# Mutating a minibinder against a dehydratase medium subunit

Our target was the dehydratase medium subunit from Bacillota.

Target sequence: MNNKPSINIYYSNLIKDHSLYTQLLWGIEEEGLPYQCVSKELNNALELAYAAAESSRLSVGIGIDSTGDIILHYQKLDKDKPLFKINIDEGYANLRKLGANSARLIKGIPFKSFEENIEFQEYMKEEKFKVLHDVKNKNTKKENIDLKKIVTAVIEKLYGEGV

Starting binder sequence: SKEEEIEQVLDRLASRFKLILKRMGKKLAEVPDSDPEEIRFIMKKAAKGMKNAVKDAMGDLERVLSQ

Every structure and outcome here was predicted by computer, and none was measured in an assay.

## Glutamate 37 to methionine, lysine 44 to glutamine, asparagine 52 to leucine

With these three mutations, computed binding went down sharply, so the starting design remained our reference, the best so far. The binder's Gln44 gained a hydrogen bond to target Tyr123 but left Glu127. Its Leu52, lacking a polar side chain, lost the hydrogen bond to the target's Asp89 backbone, while its Met37 added contact with target Lys128. Lost polar contacts may have mattered, but we could not blame any single mutation.

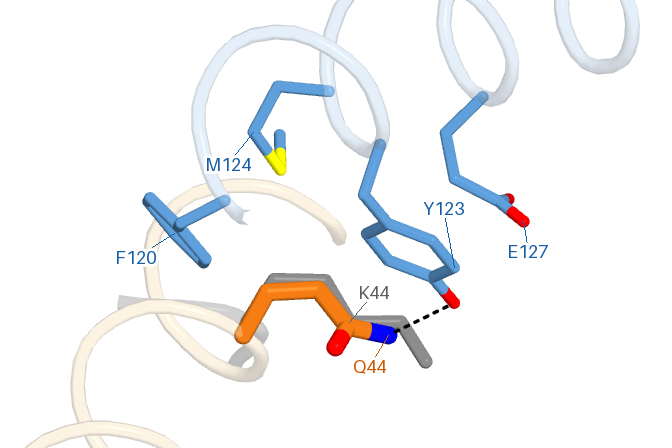
Lysine 44 to glutamine beside target Phe120, Tyr123 and Glu127, with the old side chain gray, the new one orange and target residues blue. Throughout, dashed lines are the polar contacts of just the one model drawn; the text counts only contacts that most of the models share.

## Aspartate 56 to glutamate

Glutamate here made the candidate far less likely to bind, by the model. In the binder's second helix, Asp56 had rested against target Gly91 and Tyr92, hydrogen bonding to the tyrosine's backbone. With the same charge and just one extra methylene, the binder could no longer be placed reliably, suggesting that this site needed a short reach.

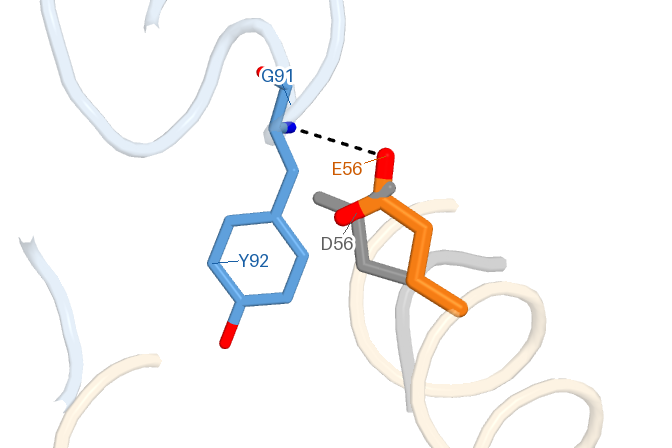
Aspartate 56 to glutamate beside target Gly91 and Tyr92.

## Leucine 19 to alanine, arginine 40 to glutamine, lysine 45 to tyrosine

This candidate was predicted to bind much more weakly and was dropped. The binder's Arg40 had hydrogen bonded to target Asn144, whereas its Leu19 and Lys45 had only grazed the target. No dependable complex emerged, so the cause stayed open.

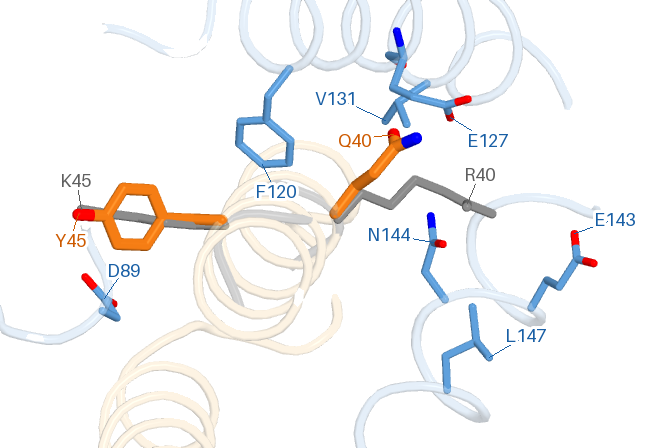
Arginine 40 to glutamine and lysine 45 to tyrosine, overlaid on the earlier pose near target Phe120, Val131 and Asn144.

## Glutamate 37 to phenylalanine

With phenylalanine here, computed binding went up, and this candidate became the reference. The glutamate, in the second helix, had touched target Val131; the ring lay against target Met124 and Glu127 instead. One turn along, binder Phe41 gained contact with target Ile118, Glu119 and Tyr123, although binder Lys51 lost its salt bridge to Glu119. Aromatic packing along this stretch of the target plausibly outweighed that loss.

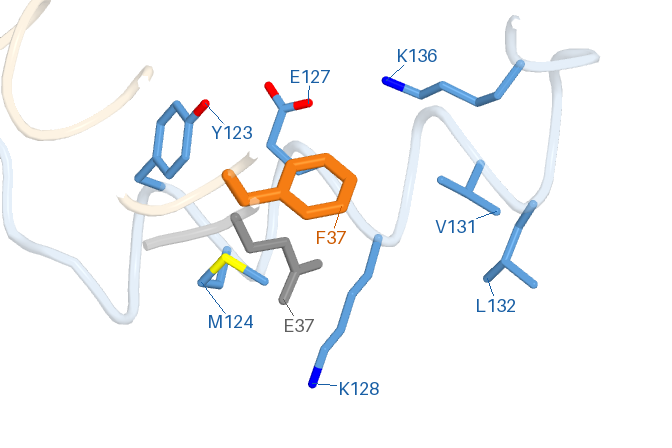
Glutamate 37 to phenylalanine among target Met124, Glu127 and Val131.

## Aspartate 33 to methionine, aspartate 56 to lysine, aspartate 60 to methionine

Replacing these aspartates was computed to be strongly unfavorable, and the reference stood. Binder Asp33, in the loop, had formed a salt bridge with target Lys148, while binder Asp56 and Asp60 had hydrogen bonded to target Tyr92. The candidate had no trustworthy pose. Given the earlier sensitivity of position 56, the charge reversal alone might have been enough.

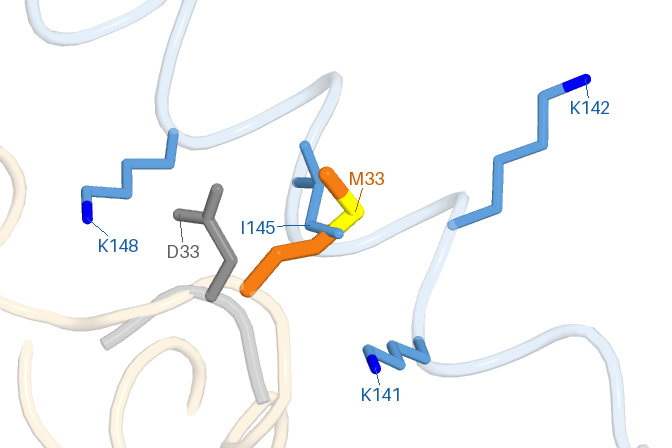
Aspartate 33 to methionine, overlaid on the earlier pose near target Ile145 and Lys148.

## Proline 36 to glutamate

Glutamate here left predicted binding about the same and was not kept. Early in the second helix, the proline had met target Thr140 and Asn144; the glutamate met target Lys141. Binder Arg40 gained a salt bridge to target Glu127, and binder Phe41 traded several partners for target Met124. Gains and losses may simply have cancelled.

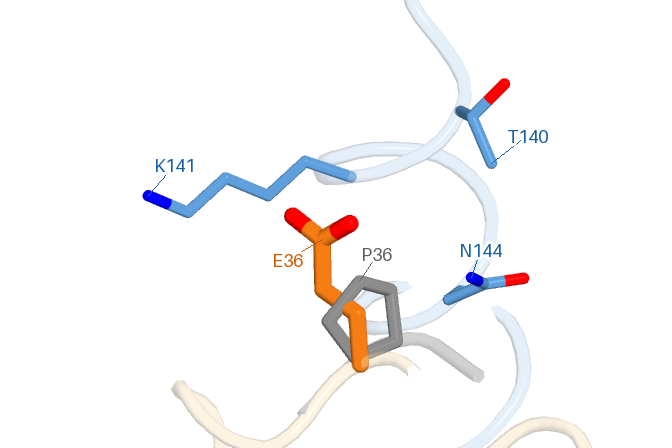
Proline 36 to glutamate beside target Thr140, Lys141 and Asn144.

## Leucine 19 to glutamine, leucine 28 to glutamine, proline 36 to glutamine

The modelled interface deteriorated severely with these glutamines, and none was retained. Binder Leu28, ending the first helix, had nestled against target Lys148 and Val151. A polar amide would probably suit that valine poorly, and losing Leu19 might have disturbed the binder's own fold. Without a credible pose, both ideas remained guesses.

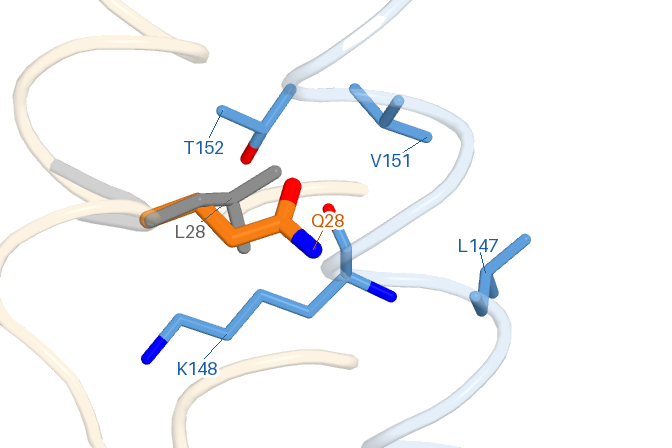
Leucine 28 to glutamine, overlaid on the earlier pose near target Lys148 and Val151.

## Phenylalanine 41 to glutamate

The glutamate candidate was predicted to bind more weakly, so Phe41 stayed. That ring had spanned target Ile118, Glu119, Phe120 and Tyr123, whereas glutamate found no lasting partner. Binder Phe37 also lost its hold on target Met124 and Glu127, suggesting that the two rings supported each other.

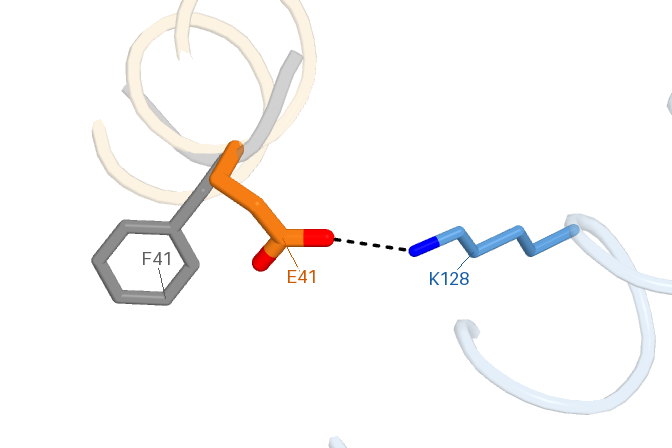
Phenylalanine 41 to glutamate with target Lys128, the old binder overlaid on the new pose.

## Lysine 18 to glutamate, arginine 40 to lysine, phenylalanine 41 to asparagine

Computed binding went down for this combination, leaving the reference unchanged. The binder shifted: its position 18 moved from target Tyr159 to Leu158, and its Lys40 paired with target Glu127 instead of Asn144. Binder Asn41 only brushed target Met124, and binder Leu28 let go of target Lys148. Losing the ring again was a likely contributor.

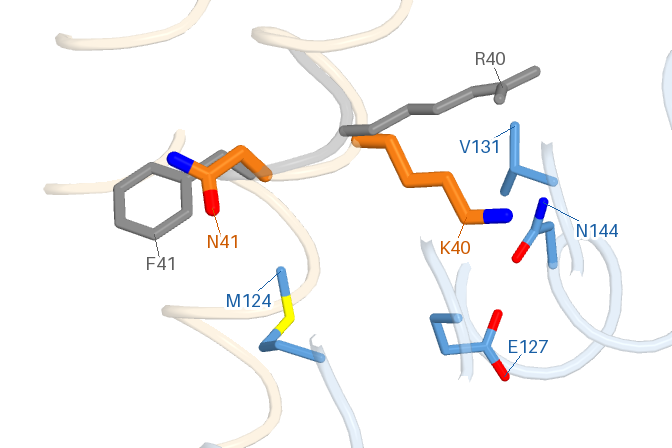
Phenylalanine 41 to asparagine and arginine 40 to lysine near target Met124, Glu127 and Asn144, the old binder overlaid on the new pose.

## Arginine 23 to tyrosine

By the model, tyrosine here made binding much less likely, and it was discarded. In the reference, this first-helix arginine had only skimmed target Thr67, Asn87 and Asp89, so its contacts did not explain why the pose became uncertain. In the starting design, though, it had formed a salt bridge with target Asp69. Perhaps positive charge suited this acidic patch.

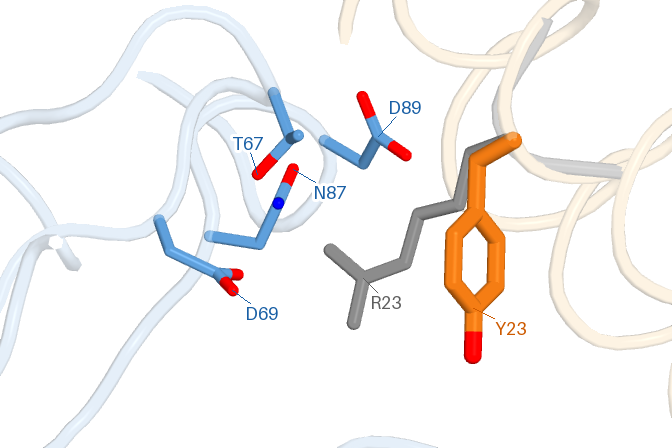
Arginine 23 to tyrosine, overlaid on the earlier pose near target Asp69, Asn87 and Asp89.

## Arginine 23 to leucine, methionine 24 to isoleucine

This pair was computed to be highly unfavorable and was not carried forward. Binder Leu23 hardly reached target Thr67, position 24 switched from target Val151 to Ile155, and binder Ile20 left target Asp89. The result fitted a need for arginine, although the neighboring mutation could also have contributed.

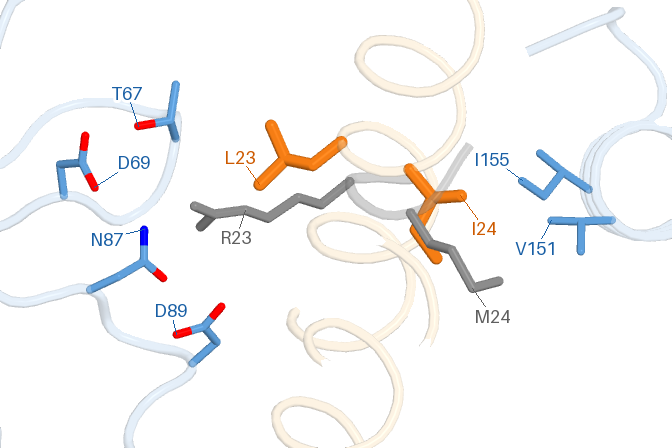
Arginine 23 to leucine and methionine 24 to isoleucine near target Thr67, Asp69, Val151 and Ile155.

## Phenylalanine 37 to tryptophan, isoleucine 39 to glutamine

Predicted binding weakened with these mutations, and the reference held. The larger ring moved from target Met124 and Glu127 to Lys128 and Val131, while binder Gln39 kept target Lys148 but lost Asn144. Binder Phe41 also shed contacts. Either the extra bulk or the new polarity could have been responsible.

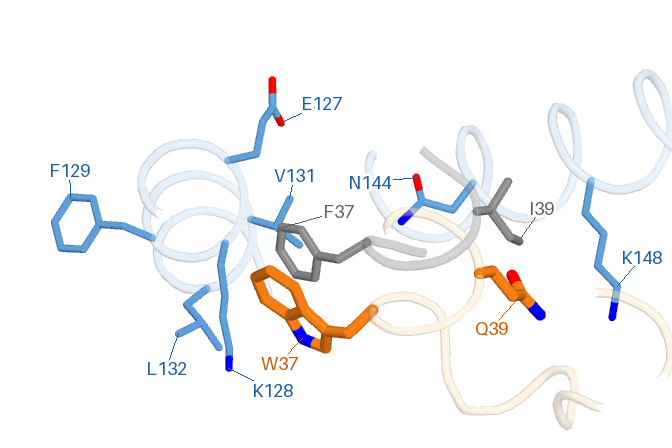
Phenylalanine 37 to tryptophan and isoleucine 39 to glutamine near target Lys128, Val131, Asn144 and Lys148.

## Isoleucine 20 to valine, serine 34 to glutamate

This candidate was predicted to bind more tightly and became the reference. The smaller valine, in the first helix, eased away from target Asp89. The loop glutamate, like the serine before it, scarcely met target Lys141. Attraction to that lysine might have helped, but the contacts did not account for the gain.

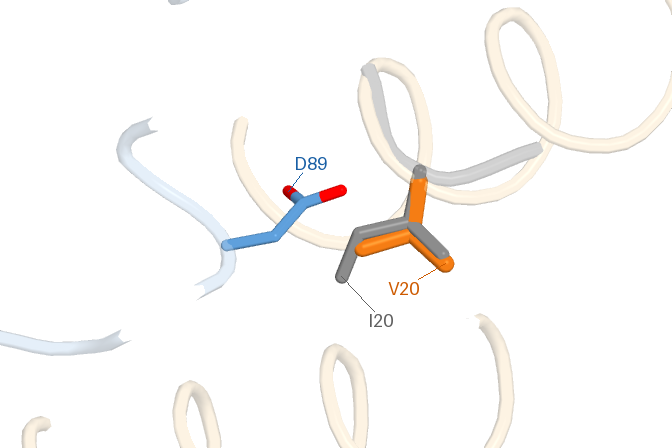
Isoleucine 20 to valine beside target Asp89.

## Proline 36 to glutamate, asparagine 52 to tyrosine, aspartate 56 to alanine

Computed binding fell steeply, and these mutations were set aside. The binder's Asn52 and Asp56 had hydrogen bonded to the target backbone at Asp89, Glu90 and Tyr92; the candidate had no convincing placement. Because glutamate at 36 had been neutral earlier, suspicion fell on the loss of those short polar side chains.

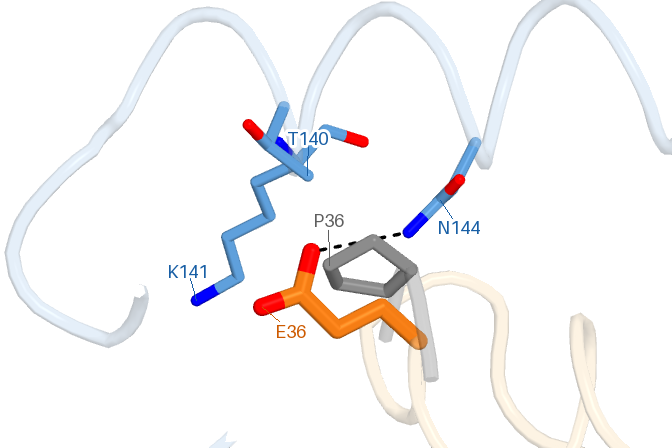
Proline 36 to glutamate with target Thr140, Lys141 and Asn144.

## Lysine 48 to alanine, lysine 51 to glutamine, aspartate 60 to glutamate

The modelled interface improved, and all three mutations entered the reference. Neither second-helix lysine had held a consistent target contact in the previous reference. Now the alanine fitted against target Asn117 and Phe120, and the glutamine hydrogen bonded to target Glu119. The glutamate still touched target Tyr92 but lost the hydrogen bond. Shorter, neutral replacements for the lysines may have fitted better, though no mutation was tested alone.

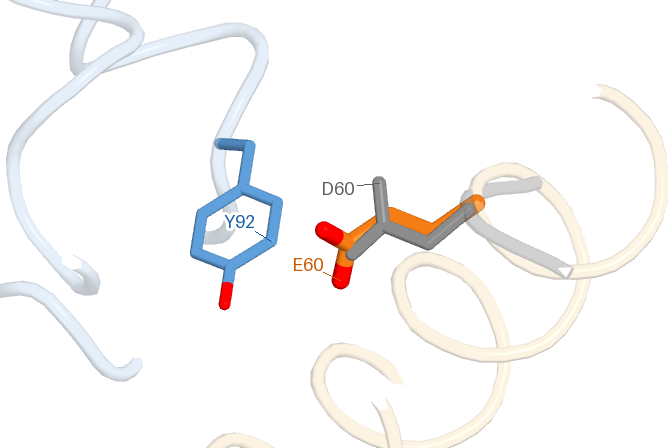
Aspartate 60 to glutamate beside target Tyr92.

## Arginine 16 to serine, lysine 18 to isoleucine, leucine 28 to valine

With these first-helix mutations, the candidate was predicted to bind far more weakly and was rejected. Binder Arg16 had lain across target Leu20, Ile88 and Tyr92, hydrogen bonding to the Ile88 backbone, a span serine probably could not cover. The other mutations also put contacts with target Tyr159, Lys148 and Val151 at risk, and no reliable structure separated the effects.

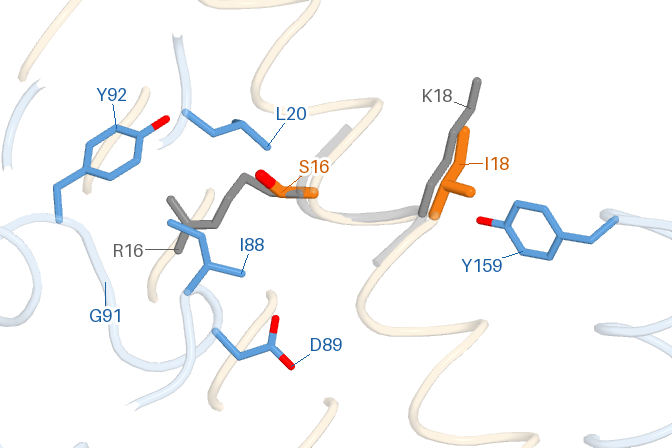
Arginine 16 to serine and lysine 18 to isoleucine, overlaid on the earlier pose near target Leu20, Ile88, Tyr92 and Tyr159.

## What the predictions favored

Our best design carried Val20, Glu34, Phe37, Ala48, Gln51 and Glu60. It had a confidently modelled interface and was predicted to bind far more tightly than the starting design.

Final binder sequence: SKEEEIEQVLDRLASRFKLVLKRMGKKLAEVPDEDPFEIRFIMKKAAAGMQNAVKDAMGELERVLSQ

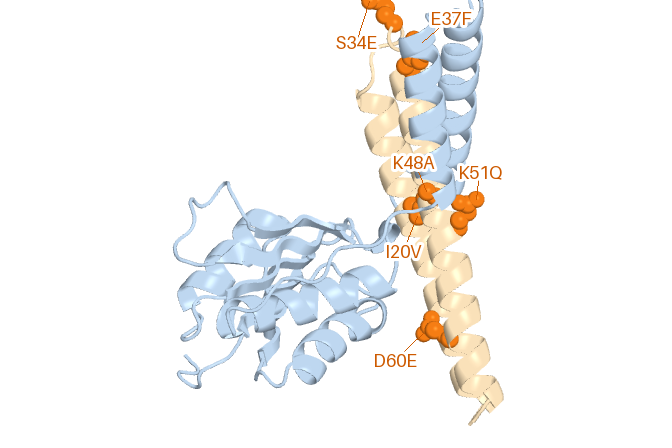
The whole final complex, with the target pale blue, the binder pale orange and side chains that differ from the start as orange spheres.

So what did this target want? The predictions favored short polar side chains facing its backbone from Asp89 to Tyr92: aspartate at binder position 56 and, less certainly, asparagine at 52. They favored phenylalanines at binder positions 37 and 41, near the target helix carrying Phe120 and Met124, and arginine at 23, facing target Asp69.

On the weaker evidence of combined mutations, they favored keeping the binder's long Arg16 against target Ile88, and its hydrophobic Leu28 and acidic Asp33 around target Lys148. The same caution applied to a small residue at binder position 48 and a neutral amide at 51.

The changes to avoid, by the model, were lengthening the binder's Asp56, making its Phe41 polar, and trading its Arg23 for an aromatic or hydrophobic side chain.